# Design review: a nanobody against ribosomal protein bS18

Target, small ribosomal subunit protein bS18 from Clostridium botulinum: MAGREGGRRQRRTKRKVCTFCAEKSEAIDYKDINKLRKFVTERGKILPRRISGNCAKHQRELTRAIKRARNIALLPFTTE

Starting nanobody: DVQLVESGGGLVQAGGSLRLSCAASGFTFDDSVFYWGRQAPGKGREWVSGIAGLFSKTAYASSVKGRFTISRDNAKNTLYLQMNNLKPEDTALYYCARTELRDVLSGRYEPAHWGQGTQVTVSS

Predicted starting complex, target first:
Amino acid sequence: MAGREGGRRQRRTKRKVCTFCAEKSEAIDYKDINKLRKFVTERGKILPRRISGNCAKHQRELTRAIKRARNIALLPFTTE
Amino acid sequence: DVQLVESGGGLVQAGGSLRLSCAASGFTFDDSVFYWGRQAPGKGREWVSGIAGLFSKTAYASSVKGRFTISRDNAKNTLYLQMNNLKPEDTALYYCARTELRDVLSGRYEPAHWGQGTQVTVSS
Repeated sequence: MAGREGGRRQRRTKRKVCTFCAEKSEAIDYKDINKLRKFVTERGKILPRRISGNCAKHQRELTRAIKRARNIALLPFTTE
Repeated sequence: DVQLVESGGGLVQAGGSLRLSCAASGFTFDDSVFYWGRQAPGKGREWVSGIAGLFSKTAYASSVKGRFTISRDNAKNTLYLQMNNLKPEDTALYYCARTELRDVLSGRYEPAHWGQGTQVTVSS
């Protein structure tokens, strides 16, 4: 019933449930490959919020974790 | 059990090309960092190329950049090294290796698993 509330509260766009909020996770671990892979496309891109369903806070934490893992993955081999 | 088996080596003239294969089993691509290394006679092992498939990221040693290409076929569970414009100094035993991505992210870099190698000999 989208119009019943008067339409003033556009900030109420909680259509999707953030998995990390539901799990009440304290932090997103960049070493948790099984969890990170769920939010990375086959081309290695980070899924946007509209696809991931994450809240803004957890999307930022996830992005930071994925970027850190990506930076570290081949770093030891490039120093040779 | 993790197994890595290299193939595709041989004798080739300078300027030629070879494609090496590494048949892999006992793990998933996304859990892994793979690389190719080589060892010339009387020398230590040299890192050549690596791939972290989860991030679509590759890296190359400066000596092979622009000539060699690492790739993977997930359906065949096989890692490849395409070697173009081969030079006599590329002569070596070529081997593939695997480290768990989680281990790399935790600071452990040495490969836990190595293949036996395939010989590449480039004649002048």

The site centres on a hydrophobic helical surface formed by target I33, A69, I72, A73 and L74. Target R37 and R70 add positive charge, and a neighbouring loop presents P76 and F77. The starting binder engages this site with all three CDRs and framework W47.

Numbering is sequential along each chain and follows no antibody scheme. All structures and outcomes are computed rather than measured, by comparing each variant's predicted interface with that of the running best.

## 1. Y35->W/L54->K/L105->G

Following Y35->W/L54->K/L105->G, the binder is predicted to bind far less tightly than the starting design. No reliable pose emerges. Glycine removes the side chain that lies against target Y30, K31, I33, A69 and I72, while lysine brings positive charge to a position beside target R37. Either could hurt, as could a larger ring against target F77.

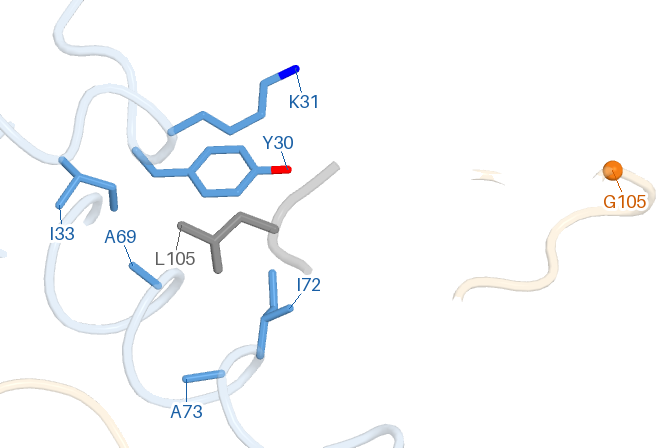
L105->G on the earlier pose near target Y30, I33 and I72, with the old side chain gray, the new residue orange and target residues blue. The close-ups each come from a single predicted structure, whose polar contacts are dashed; the text follows the consensus of the predictions, so the two can differ.

## 2. V33->N/S56->G/Y109->G

From what the model says, V33->N/S56->G/Y109->G likely diminishes binding sharply. Binder V33 and S56 only graze the target, whereas Y109 rests on target P76. Losing that ring and adding flexible glycines may be costly, but the new contacts are uncertain.

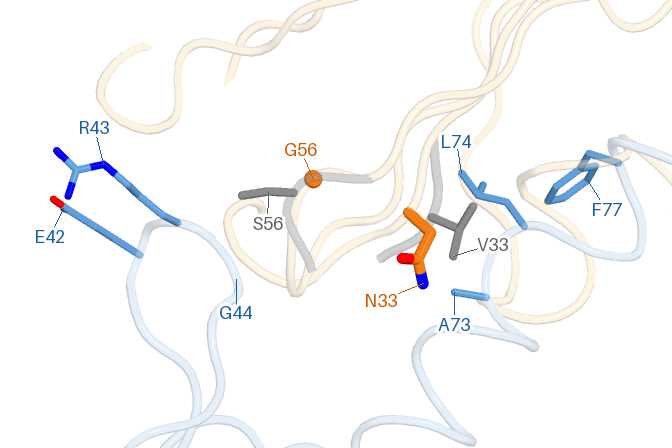
S56->G and V33->N on the earlier pose, with target E42, R43, A73 and L74.

## 3. F55->G/S56->V/K57->Y

As I read the prediction, F55->G/S56->V/K57->Y is a large loss for binding. Binder F55 covers target A69, R70 and A73, and K57 lies along target R70 and L74. The variant cannot be placed with confidence; stripping away the phenyl ring is a plausible cause.

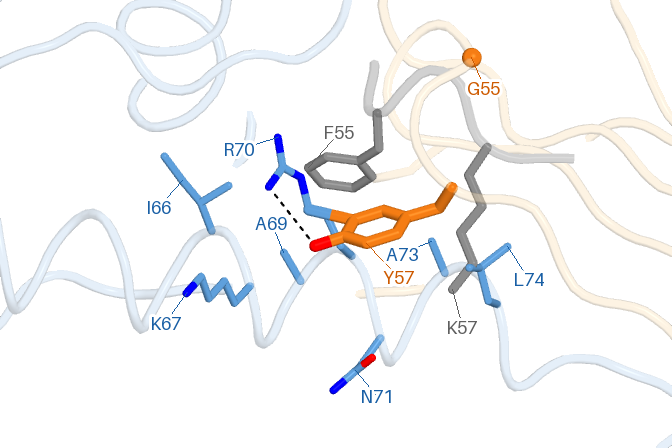
K57->Y and F55->G, with target A69, R70, A73 and L74.

## 4. V33->W/S56->L/K57->F

Consider V33->W/S56->L/K57->F, which is expected to worsen binding greatly. Two lightly touching residues grow, and a rigid ring replaces the flexible lysine against target R70 and L74. Crowding is possible, though there is no dependable pose to show it.

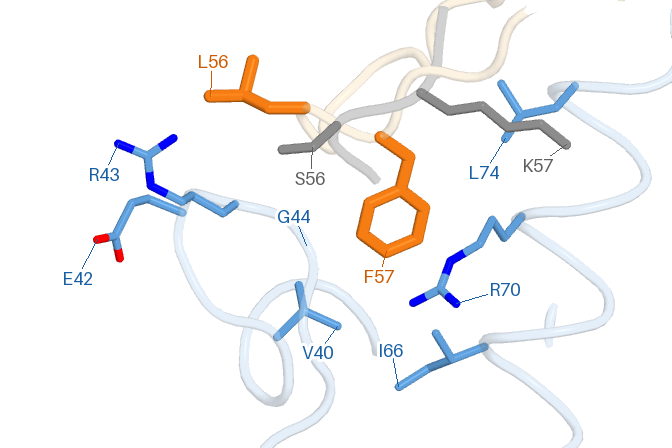
K57->F and S56->L, with target E42, R43, R70 and L74.

## 5. L101->M/R102->Y/S106->W

In the L101->M/R102->Y/S106->W variant, predicted recognition of the target is far poorer than in the running best. Binder L101 sits against target I33 and A73, while R102 and S106 brush target I33 and K31, respectively. Large aromatics may not fit this edge, but their placement is unresolved.

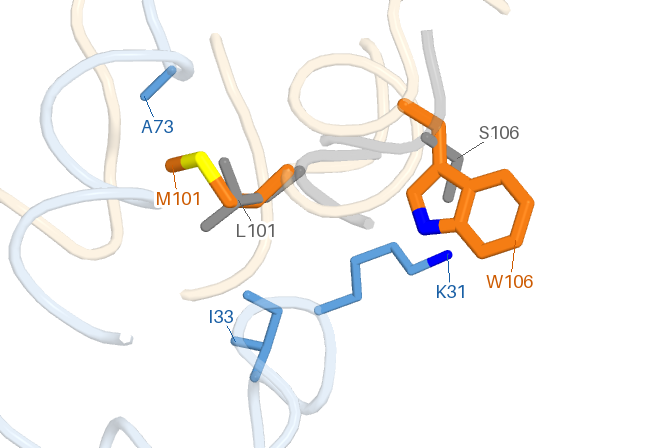
S106->W and L101->M on the earlier pose, with target K31, I33 and A73.

## 6. D30->E/F55->P/V104->I

When introduced into this binder, D30->E/F55->P/V104->I severely impairs modelled binding. Glutamate keeps the charge that pairs with target R37, and isoleucine keeps a hydrophobic group for target A73. With no trustworthy pose, proline is only the leading suspect: it removes the F55 ring and constrains the CDR2 backbone.

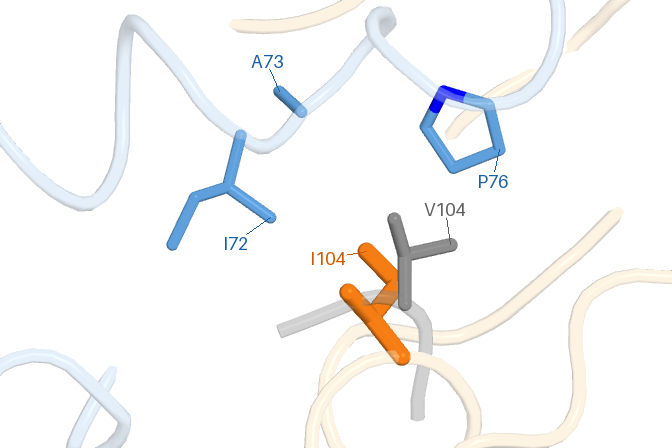
V104->I on the earlier pose, with target I72, A73 and P76.

## 7. V33->S/L54->W

Following V33->S/L54->W, the binder is expected to hold the target much less tightly. Serine adds polarity near target A73 and L74, and tryptophan may be too bulky where L54 meets target R37. The modelled complex is too uncertain to distinguish these explanations.

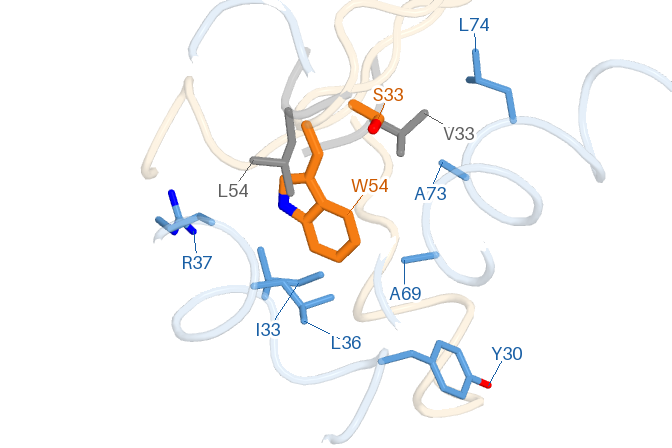
L54->W and V33->S on the earlier pose, with target I33, R37, A73 and L74.

## 8. L105->F/S106->W

According to the model, L105->F/S106->W likely weakens binding a great deal. Binder L105 nestles among target Y30, K31, I33, A69 and I72. Adjacent aromatics may overfill this area despite their hydrophobicity, although their contacts cannot be assigned.

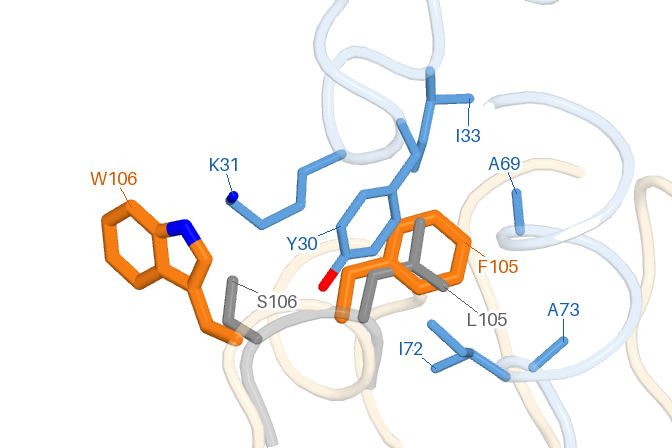
L105->F and S106->W, with target Y30, K31, I33 and I72.

## 9. K57->R/L101->N

The way I see it, K57->R/L101->N is a heavy loss for predicted binding. Arginine retains the charge beside target R70, but asparagine puts a polar amide where leucine meets target I33 and A73. That mismatch seems the likelier problem, with no settled pose to confirm it.

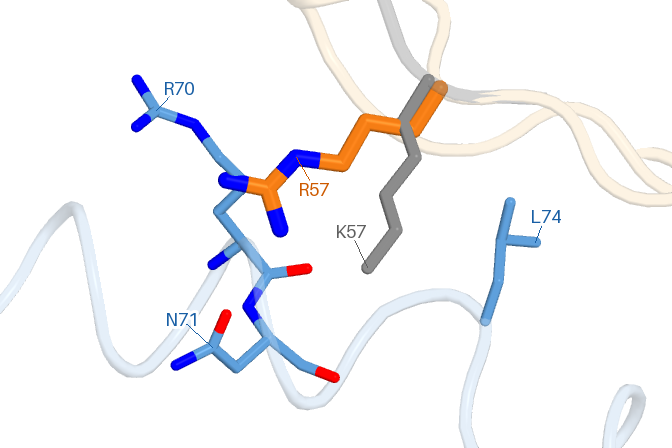
K57->R on the earlier pose, with target R70, N71 and L74.

## 10. I51->V/F55->W

Consider I51->V/F55->W, which worsens computed binding. Binder I51 hardly reaches target L74, and an indole may fit target A69, R70 and A73 less well than the F55 ring. The pose is again doubtful, and the starting design remains the running best.

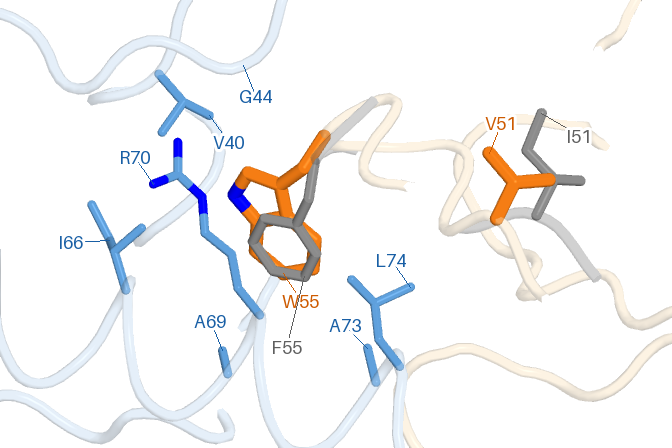
F55->W and I51->V, with target A69, R70, A73 and L74.

## 11. E100->D/D103->N/Y109->R

In the E100->D/D103->N/Y109->R variant, predicted recognition is improved over the running best. Where Y109 simply rests on target P76, R109 lies against target L75 and T78, hydrogen-bonds to the P76 backbone and forms a backbone-to-backbone hydrogen bond with T78. Arginine's long aliphatic stem and polar tip plausibly suit a loop offering both side chains and exposed backbone.

Binder V104 also gains target I72, and binder P111 gains target F77. Against that, binder A52 leaves target L74, and binder K57 approaches the like charge of target R70. Positions 100 and 103 make no stable target contact before or after, but could help by shaping CDR3. All three mutations carry forward.

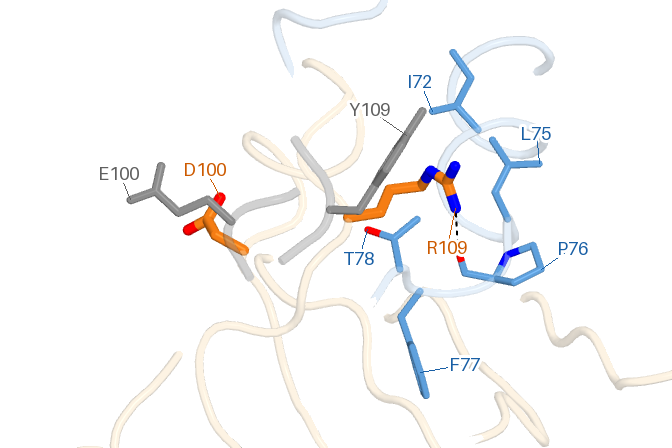
Y109->R and E100->D, with target L75, P76, F77 and T78.

## 12. Y35->H/A59->V

When introduced into the running best, Y35->H/A59->V strongly impairs predicted binding. Binder positions 35 and 59 still touch target F77 and L74, respectively, but R109 loses its packing and backbone bond with target T78. The smaller ring or the bulkier valine may shift how the target loop sits.

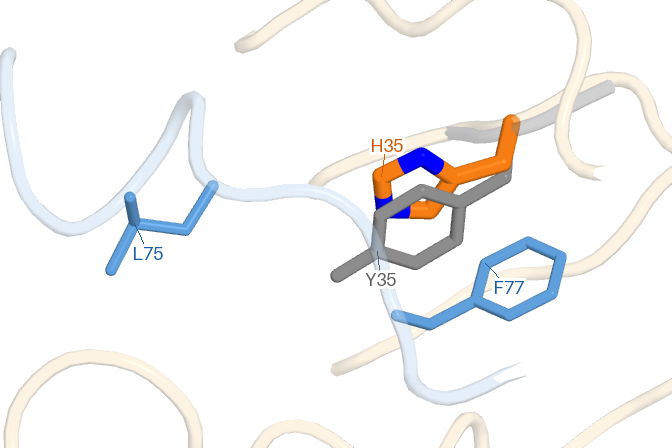
Y35->H, with target L75 and F77.

## 13. R109->L/P111->D

Following R109->L/P111->D, the binder is predicted to bind less tightly. L109 touches target P76 without the hydrogen bonds of R109, and D111 gives up proline's contact with target F77, a poor partner for a carboxylate. New packing elsewhere, including binder V33 against target F77, apparently does not compensate.

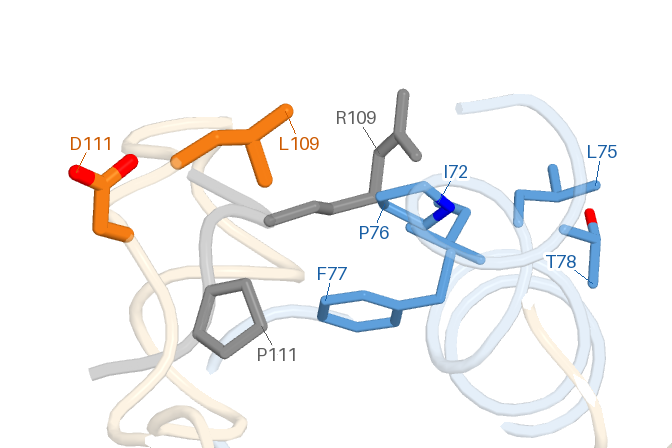
R109->L and P111->D, with target L75, P76, F77 and T78.

## 14. R102->S/V104->S/R109->Y

From what the model says, R102->S/V104->S/R109->Y likely diminishes binding. In the running best, R102 lies against target I33 and hydrogen-bonds to target N34; serine only skims I33. S104 keeps target A73 but loses I72. Y109 contacts target L75 and P76 and bonds to the I72 backbone, yet lacks the link to T78. Any of these losses could contribute.

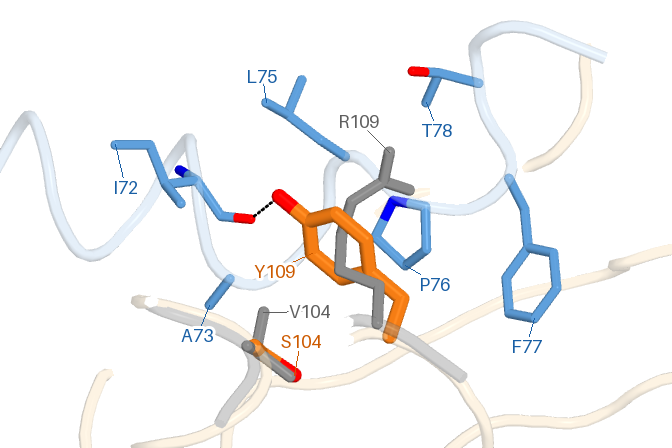
R109->Y and V104->S, with target I72, A73, P76 and T78.

## 15. D30->S/V104->I/R109->I

As I read the model, D30->S/V104->I/R109->I is a major loss for binding. S30 gains a hydrogen bond to target R37, and I104 trades target I72 for F77. I109 merely brushes target F77, so the lost hold on target L75, P76 and T78 is the most plausible cause.

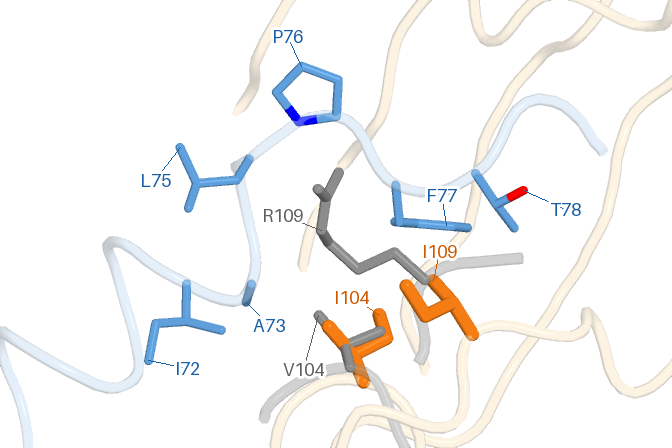
R109->I and V104->I, with target I72, P76, F77 and T78.

## 16. R102->Q/V104->F

Consider R102->Q/V104->F, which is predicted to make binding much worse. Glutamine shortens the side chain that reaches target I33 and N34, and phenylalanine may be too large for valine's place against target I72 and A73. The model offers no firm arrangement to test either idea.

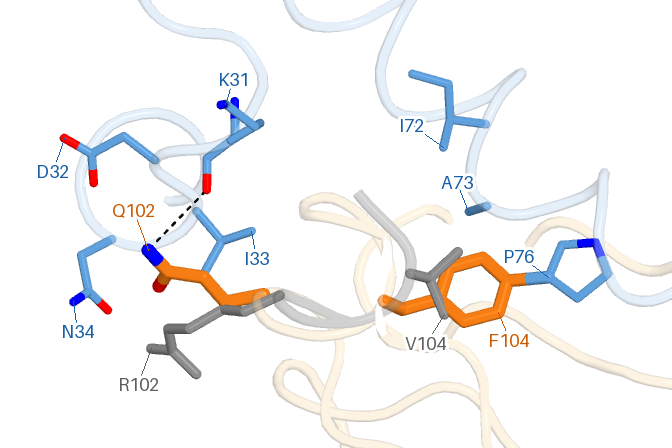
R102->Q and V104->F, with target I33, N34, I72 and A73.

## 17. G53->I/A112->E

In the G53->I/A112->E variant, modelled recognition is better than in the running best. Neither position holds a steady target contact before or after, and binder F55 loses target A73, so the contacts do not explain the gain. An effect on loop shape or overall charge is conceivable. Both mutations carry forward.

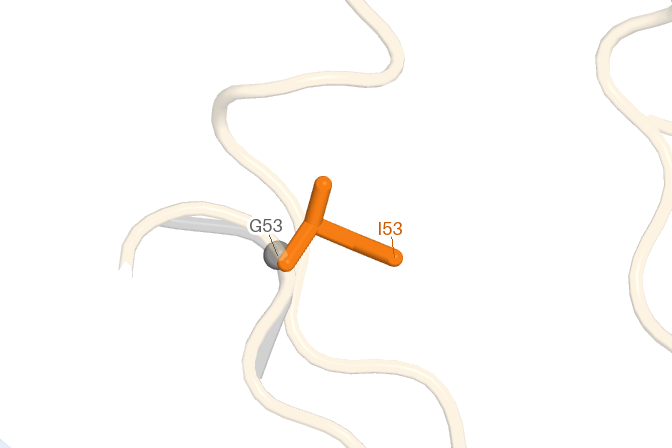
G53->I, with no target residue close enough to be drawn.

## 18. D31->E/V33->L/G50->H

When introduced into the running best, D31->E/V33->L/G50->H greatly impairs computed binding. E31 keeps the salt bridge to target R37, and binder D30 gains one. L33 meets target A73, and H50 bonds to that residue's backbone. However, binder A59 loses target L74, V104 loses target I72, and R109 loses its backbone bond to target T78. The added bulk may make local contacts at the expense of the wider fit.

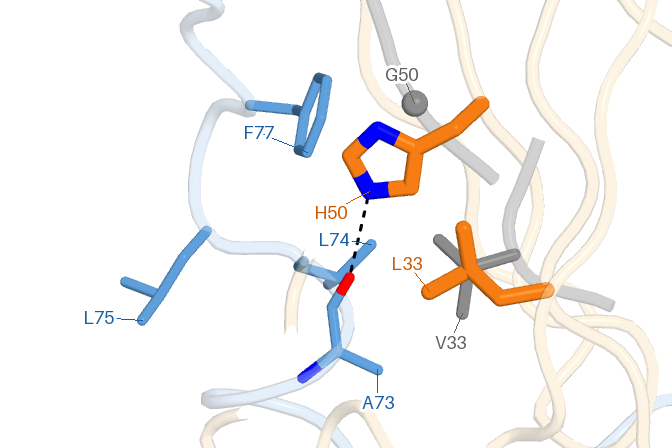
G50->H and V33->L, with target A73, L74, L75 and F77.

## 19. V33->F/A52->F

Following V33->F/A52->F, the binder is expected to bind far less tightly. Both small residues lightly touch target A73, and A52 also grazes target L74. No credible pose results, perhaps because there is too little room for two rings against this helix.

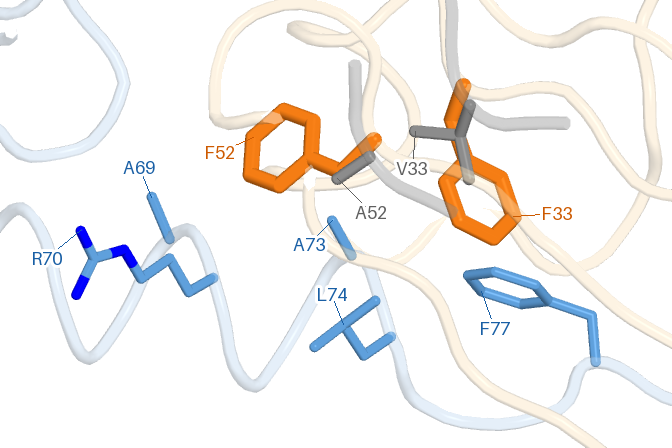
A52->F and V33->F, with target R70, A73, L74 and F77.

## The resulting design and what the target wants

The overall best is variant 17: DVQLVESGGGLVQAGGSLRLSCAASGFTFDDSVFYWGRQAPGKGREWVSGIAILFSKTAYASSVKGRFTISRDNAKNTLYLQMNNLKPEDTALYYCARTDLRNVLSGRREPEHWGQGTQVTVSS

It carries G53->I/E100->D/D103->N/Y109->R/A112->E. Its predicted interface is far better than that of the starting design, and is modelled with moderate confidence.

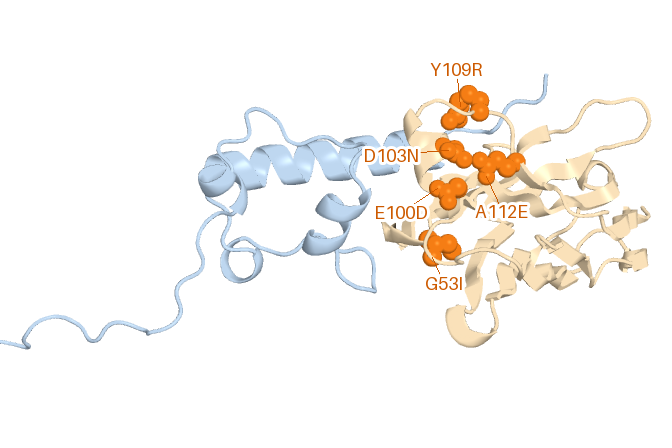
The whole final complex, with the target pale blue, the binder pale orange and side chains that differ from the start as orange spheres.

Every variant combines mutations, so preferences at single positions are inferences. Along the target loop from L75 to T79, the predictions favor arginine at binder position 109, which in the final design hydrogen-bonds to the backbone of target L75, P76 and T78. Every variant seen to lose the T78 bond fares worse. Binder Y35, W47, P111 and W114 supply rings around target F77.

On the helical surface, the predictions favor keeping closely fitted hydrophobic side chains: binder F55 against target I66, A69 and R70, A59 against target L74, L101 against target I33, and V104 and L105 against target I72. At the polar edge, they favor an acid at binder position 31 and leucine at 54 beside target R37, with a long hydrogen-bond donor at 102 for target N34.

The changes to avoid, as modelled, are extra bulk at binder positions 33, 50, 52 and 104 to 106, removal of the F55 or L105 side chain, and polar replacements at 101, 104 or 111. Smaller or polar residues at binder position 33 also appear only in poorer variants. Positions without direct target contact remain worth exploring, since both predicted gains include them.